# Nanobody substitutions against a Sorex protein

The target is TRAF-interacting protein with FHA domain-containing protein A, from Sorex.

Target sequence: MSYFEEADTEETVTCLQMTLYHPSQQQNEIFQSIKFYNREKLPSSEVVRFGRNSSICRYTFQDRQVSRVQFSLQLFKKFDSSVLSFEIKNMSKKTSLLVDNKELGYLNKMDLPYRCMVRFGDYQFLLEKEDGESLEFFETQFILSPKSLSQENNWPAQKPVPEDGSYSSWCTQDSSPLEMDENEF

Starting nanobody, numbered sequentially along the chain: QVQLQESGGGLVQAGGSLRLSCAASGNLGNIIFMGWYRQAPGKEREFVASINWKGKLDYADSVKGRFTISRDNAKNTVYLQMNSLKPEDTAVYYCAVYKLSTEEPGQLLFYWGQGTQVTVSS

Modelled complex:
Amino acid sequence: MSYFEEADTEETVTCLQMTLYHPSQQQNEIFQSIKFYNREKLPSSEVVRFGRNSSICRYTFQDRQVSRVQFSLQLFKKFDSSVLSFEIKNMSKKTSLLVDNKELGYLNKMDLPYRCMVRFGDYQFLLEKEDGESLEFFETQFILSPKSLSQENNWPAQKPVPEDGSYSSWCTQDSSPLEMDENEF
Amino acid sequence: QVQLQESGGGLVQAGGSLRLSCAASGNLGNIIFMGWYRQAPGKEREFVASINWKGKLDYADSVKGRFTISRDNAKNTVYLQMNSLKPEDTAVYYCAVYKLSTEEPGQLLFYWGQGTQVTVSS
């Protein structure tokens, strides 16, 4: 009796791609503790904290204007869903957390859409989710933006007509700078 | 470990054109993007244009339609074609390289050139 297909089956995982920008990113090494273009696999049970305190936060920023714990992400499964969703919670008493146009005060939280802009202080995070089959694991990937994400002319008056909830397979991008031919630069 | 040599700056009348070049040498593996920043007197250094490892171009809003970034991979050189120059474009222009460290995977490394002066007279 052989079940070769069971041994070769790979379960896809939900991927959260986070494109980061800060106006001081080239003059200050505020992202020094962030591993860019790296796909990191995490258990879905982890509460992922972002902040200055490296003992508590999975992702840390070397910036005194960032709270010890600035915000957190937690995965959950909605009752009628077969995929994981993200909840974001502001953990900072000092700064509000903007999710698109919604302002979250201390300990306020919301479910994240598939694509949203998260901002606090001068930090900009474009979050993009791609669904996966696994409910036990997910992946993160950080991308660096060379310029402000606000420069894409995302006016509230130009709110796009909902184009359906399907986003492209952003987190399945196979190419990375580490695979580039040296002659291309 | 990465050396950047800018050239092509100078003095030009408003409405004129200049072309900047940046030749890169040294350890050129794992480059994410190369690009241009500028710094006017008394101001913070600001993004101008970049080209990433997949060939995606990005521009500051203030230069879109006037500036064009391009690259010559054989020479490891990027160019900034600056047309319709304005006095507000007066600045020192810096070439920049962002790459990933091979020693600490995922860590960013930043390299700057020495800068080239662009002066646009009214």

All structures and binding effects here are predictions, as none of these binders was made or assayed.

## D58R

What happens when arginine replaces the binder's Asp58 in CDR2?

Result: Predicted binding is greatly reduced, and the starting design remains the reference. Asp58 rests against target Pro146 and forms a salt bridge with target Lys147. Arginine may repel that lysine or crowd the site, but the variant cannot be placed reliably on the target.

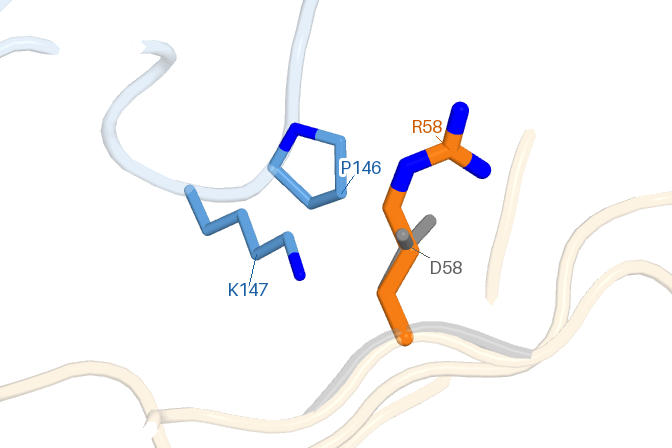
D58R overlaid on the reference pose, with the old side chain gray, the new one orange, and target Pro146 and Lys147 blue. Throughout, dashed lines are the polar contacts of just the one model drawn; the text counts only contacts that most of the models share.

## G106I/Q107L

How do two aliphatic side chains fare in the binder's CDR3?

Result: The pair is predicted to be advantageous and becomes the reference. Gly106 and Gln107 hydrogen-bond to the backbones of target Phe36 and Gln32, respectively. In the shifted pose, Ile106 only grazes target Leu178, as Leu107 does target Gln32. These faint contacts do not explain the gain.

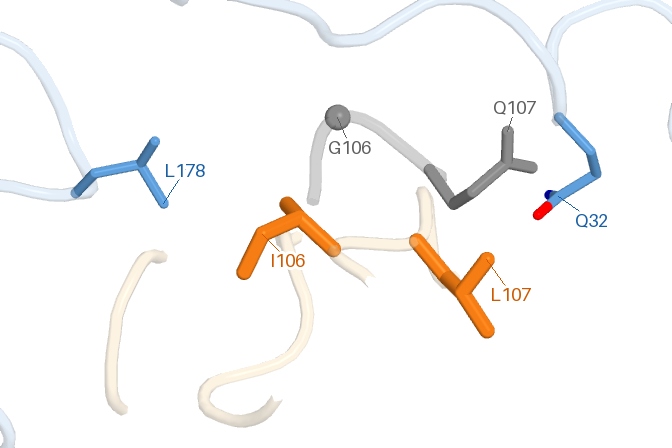
G106I/Q107L in the new pose, with target Gln32 and Leu178.

## Y59F/Y98L

What follows from replacing the binder's Tyr59 in CDR2 and Tyr98 in CDR3?

Result: Predicted affinity is lower, so the reference stays. Phe59 keeps the backbone hydrogen bond to target Lys147. Tyr98 lies against target Gln26 and Leu144, whereas Leu98 reaches only Leu144 in a shifted pose. Losing the Gln26 contact may be the cost, although neither substitution is tested alone.

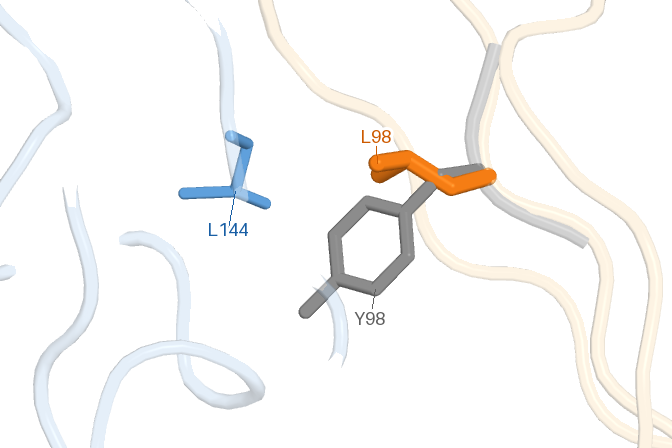
Y98L in the new pose, beside target Leu144.

## I32L/I106F

How does the binder respond to leucine at CDR1 position 32 and phenylalanine at CDR3 position 106?

Result: The calculation strongly disfavors this variant, which is dropped. Leu32 touches target Tyr37 as Ile32 does. Phe106 trades isoleucine's glancing contact with target Leu178 for packing against target Lys35, Tyr37 and Asn38. The pose moves, and binder Trp53 and Leu100 lose target Ser176 and Leu178, respectively. The ring may gain its contacts at the expense of the overall fit, though Leu32 could also contribute.

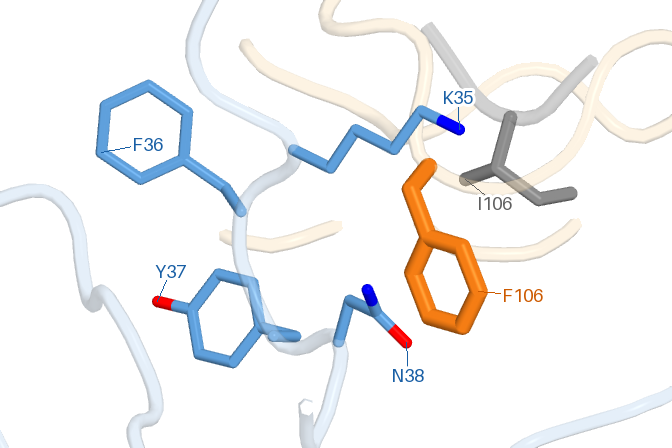
I106F in the new pose, with target Lys35, Phe36, Tyr37 and Asn38.

## F33I

What is the effect of exchanging the binder's Phe33 in CDR1 for isoleucine?

Result: Predicted binding is improved, and F33I is carried forward. Phe33 lies along target Leu144, Ser145 and Pro146, and Ile33 keeps the two nonpolar partners. As the pose adjusts, binder Tyr98 gains a hydrogen bond to target Gln26 and binder Ile32 meets target Pro177. A smaller hydrophobic group plausibly covers this patch while letting its neighbors settle.

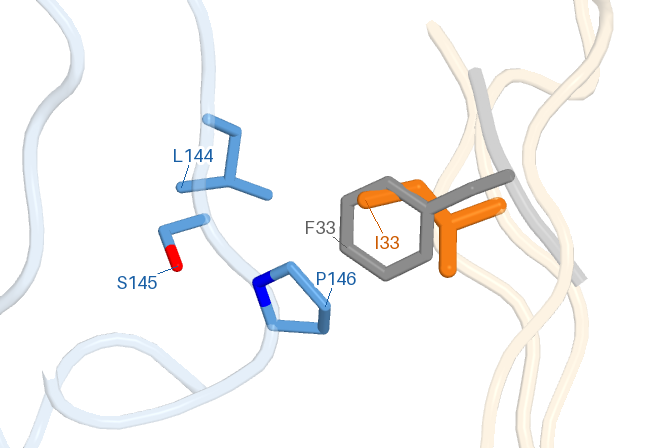
F33I beside target Leu144, Ser145 and Pro146.

## W53V/L107K

What comes of valine at binder position 53 in CDR2, together with lysine at 107 in CDR3?

Result: The predicted effect is positive, making this variant the reference. Trp53 contacts target Tyr37, Pro177 and Met180, of which Val53 keeps only Tyr37. Where Leu107 merely brushes target Gln32, Lys107 forms a salt bridge with target Glu29. The pose also shifts, bringing binder Ile32 onto target Phe36 and Leu144. The charge pair, the new hydrophobic packing or both could account for the gain.

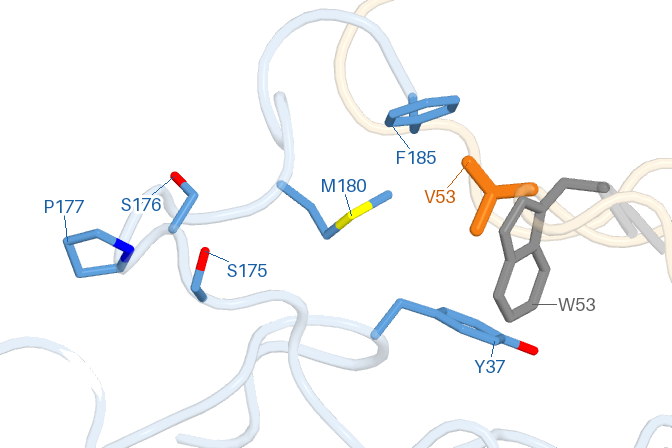
W53V with nearby target residues, including Tyr37, Pro177 and Met180.

## G55M

Does it matter if the binder's Gly55 in CDR2 becomes methionine?

Result: Predicted binding is essentially unchanged, and the reference keeps glycine. Neither residue makes a lasting contact with the target, so the added side chain probably has nothing to engage.

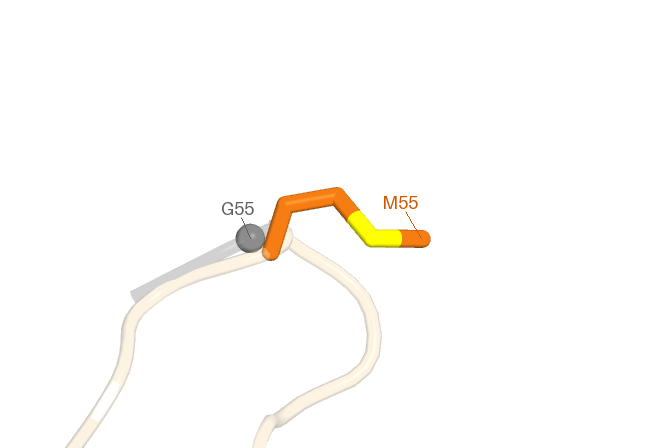
G55M, with no target residue near enough to draw.

## D58Y

How does tyrosine fare in place of the binder's Asp58 in CDR2?

Result: The substitution is predicted to be severely damaging and is discarded. In this reference, Asp58 sits against target Pro146 without its earlier salt bridge, and the variant yields no dependable pose. Since neutral tyrosine and positive arginine both fare badly, added bulk or loss of the carboxylate is a likelier shared cause than repulsion.

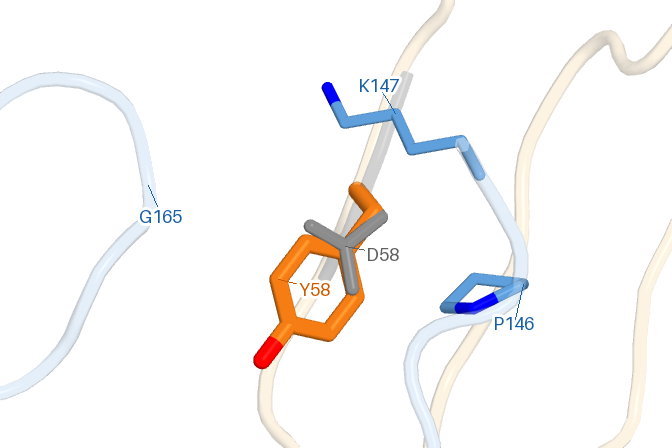
D58Y overlaid on the reference pose, with target Pro146, Lys147 and Gly165.

## Y98I/I106G

What happens when the binder's CDR3 takes isoleucine at 98 and glycine at 106?

Result: The predicted effect is negative, and the reference stands. Tyr98 hydrogen-bonds to target Gln25 and Gln26 and leans on target Leu144, while Ile98 retains only Leu144. Ile106 packs against target Lys35 and pairs its backbone with target Ser33, whereas Gly106 pairs with target Phe36. With two substitutions and a different pose, the loss cannot be assigned to one site.

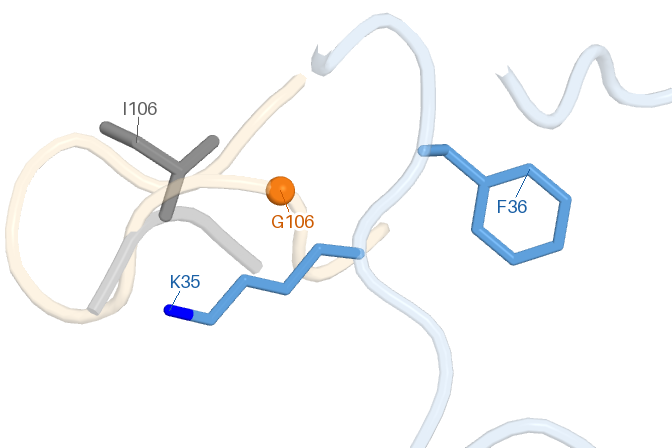
I106G in the new pose, with target Lys35 and Phe36.

## N30S/L108G

How do serine at binder position 30 in CDR1 and glycine at 108 in CDR3 compare with the reference?

Result: Predicted affinity is much lower, and neither is kept. Neither Asn30 nor Ser30 holds a steady contact. Leu108 nestles among target Phe31, Phe36 and Leu144, while Gly108 offers a backbone hydrogen bond to target Gln32 in a shifted pose. Vacating that hydrophobic cluster is the likelier cause, though it is not isolated.

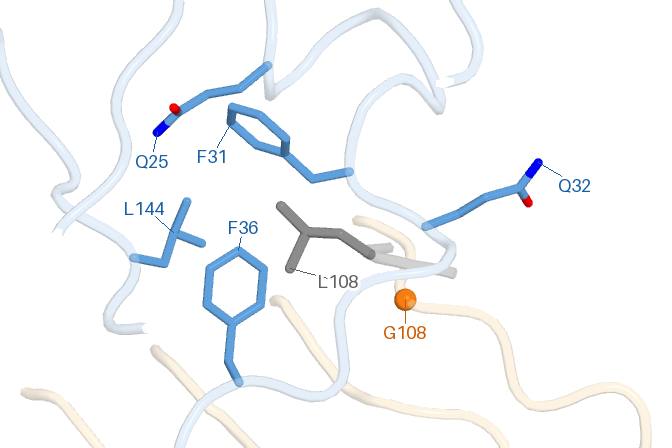
L108G with target Gln25, Phe31, Gln32, Phe36 and Leu144.

## N30S/Y98F

What if N30S instead accompanies removal of the hydroxyl from the binder's Tyr98?

Result: This pair is strongly disfavored by the calculation and is set aside. Position 30 again makes no stable contact. Phe98 cannot hydrogen-bond to target Gln25 and Gln26 and only skims target Leu144. Binder Ile106 also loses its backbone bond to target Ser33. The hydroxyl may help anchor the loop, but N30S occurs in both this variant and the preceding one and could share the blame.

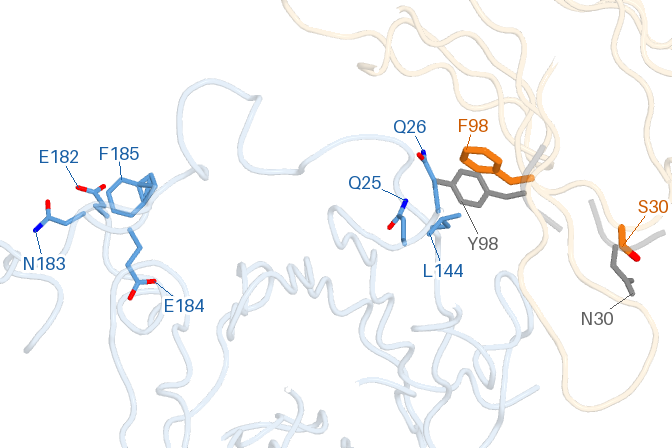
Y98F and N30S, with target Gln25, Gln26, Leu144 and Glu182 through Phe185.

## N52Y/Y59D

What do tyrosine at 52 and aspartate at 59 do in the binder's CDR2?

Result: Predicted binding is sharply reduced, leaving the reference in place. Asp59 preserves the backbone bond to target Lys147. Tyr52 still touches target Tyr37, but exchanges Asn52's hydrogen bond to it for one to the backbone of target Leu144. The pose shifts, separating binder Ile32 from target Phe36 and Leu144, and binder Val53 from target Tyr37. The larger ring may displace this packing, although the new charge at 59 could matter too.

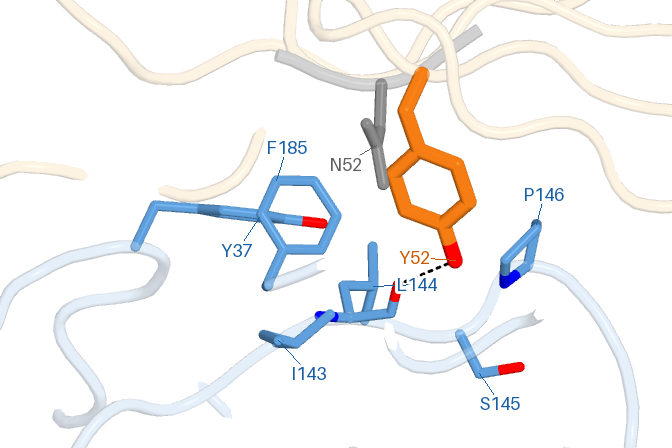
N52Y with target Tyr37, Ile143 through Pro146, and Phe185.

## I31M

How does methionine compare with the binder's Ile31 in CDR1?

Result: It is predicted to be tolerated, with no clear gain, so Ile31 stays. Neither side chain engages the target consistently. Elsewhere, binder Leu109 gains contact with target Asn28 while the binder's framework Tyr37 loses packing against target Gln26, changes that may offset each other.

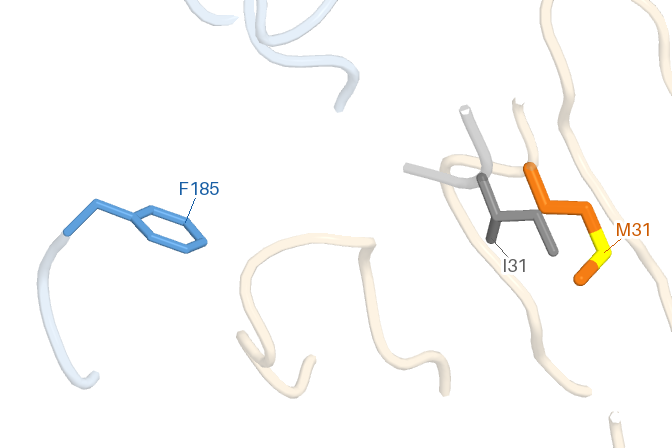
I31M with target Phe185.

## K107R

What changes when arginine replaces the binder's Lys107 in CDR3?

Result: Predicted affinity is about the same, and lysine is retained. Arg107 gives up the salt bridge with target Glu29 and only brushes target Phe31. This suggests that the specific bridge is dispensable, at least while the positive charge remains.

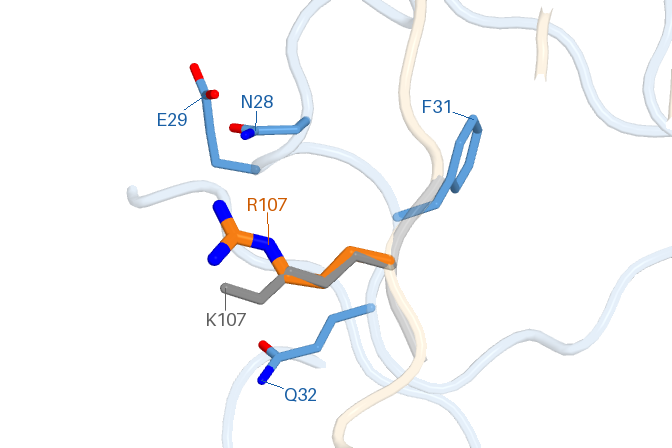
K107R with target Asn28, Glu29, Phe31 and Gln32.

## I106G

What happens when the binder's Ile106 in CDR3 returns to glycine on its own?

Result: The reversion is predicted to be damaging and is not adopted. Packing against target Lys35 disappears, and the backbone bond moves from target Ser33 to Phe36. In the shifted pose, binder Ile32 and Ile33 both lose target Leu144. A branched side chain may hold the loop in a register that flexible glycine does not. This substitution could also explain the loss with Y98I/I106G.

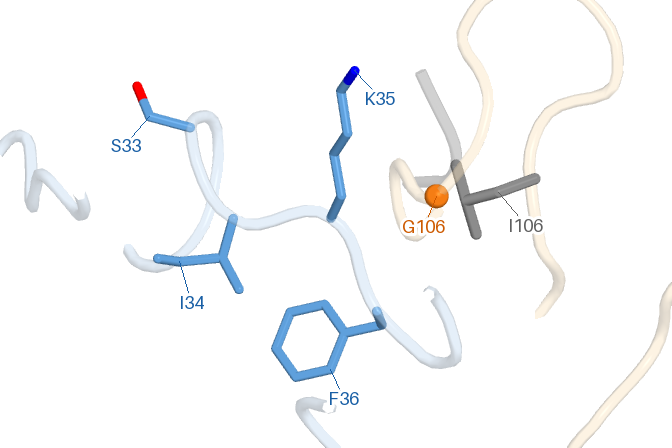
I106G with target Ser33, Ile34, Lys35 and Phe36.

## The final design and what the target wants

The best design carries F33I/W53V/G106I/Q107K, and its predicted binding is greatly improved over the start, with a confidently modelled interface.

Final sequence: QVQLQESGGGLVQAGGSLRLSCAASGNLGNIIIMGWYRQAPGKEREFVASINVKGKLDYADSVKGRFTISRDNAKNTVYLQMNSLKPEDTAVYYCAVYKLSTEEPIKLLFYWGQGTQVTVSS

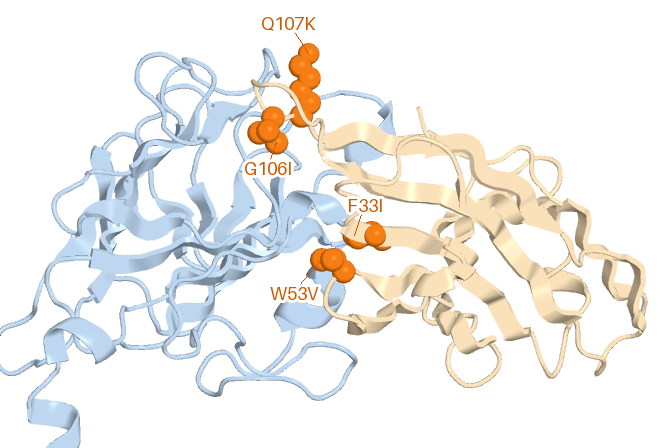
The final complex, with the target pale blue, the binder pale orange and side chains that differ from the start as orange spheres.

The predictions favor aliphatic side chains against the target's hydrophobic Phe31, Phe36 and Leu144, a patch covered by binder Ile32, Ile33 and Leu108. Single substitutions support isoleucine over phenylalanine at binder position 33, isoleucine over glycine at 106, and aspartate at 58 beside target Pro146.

Paired substitutions give less certain support to binder Leu108 and to the hydrogen bonds from binder Tyr98 to target Gln25 and Gln26 and from binder Asn52 to target Tyr37. Binder Val53 is favored together with a positive residue at 107, either lysine or arginine.

The calculations argue against bulky residues at binder position 58 and glycine at 106. More tentatively, they disfavor glycine at 108, aromatic rings at 52 or 106, and replacing Tyr98. Methionine at binder positions 31 or 55, which lack steady target contacts, brings no predicted benefit.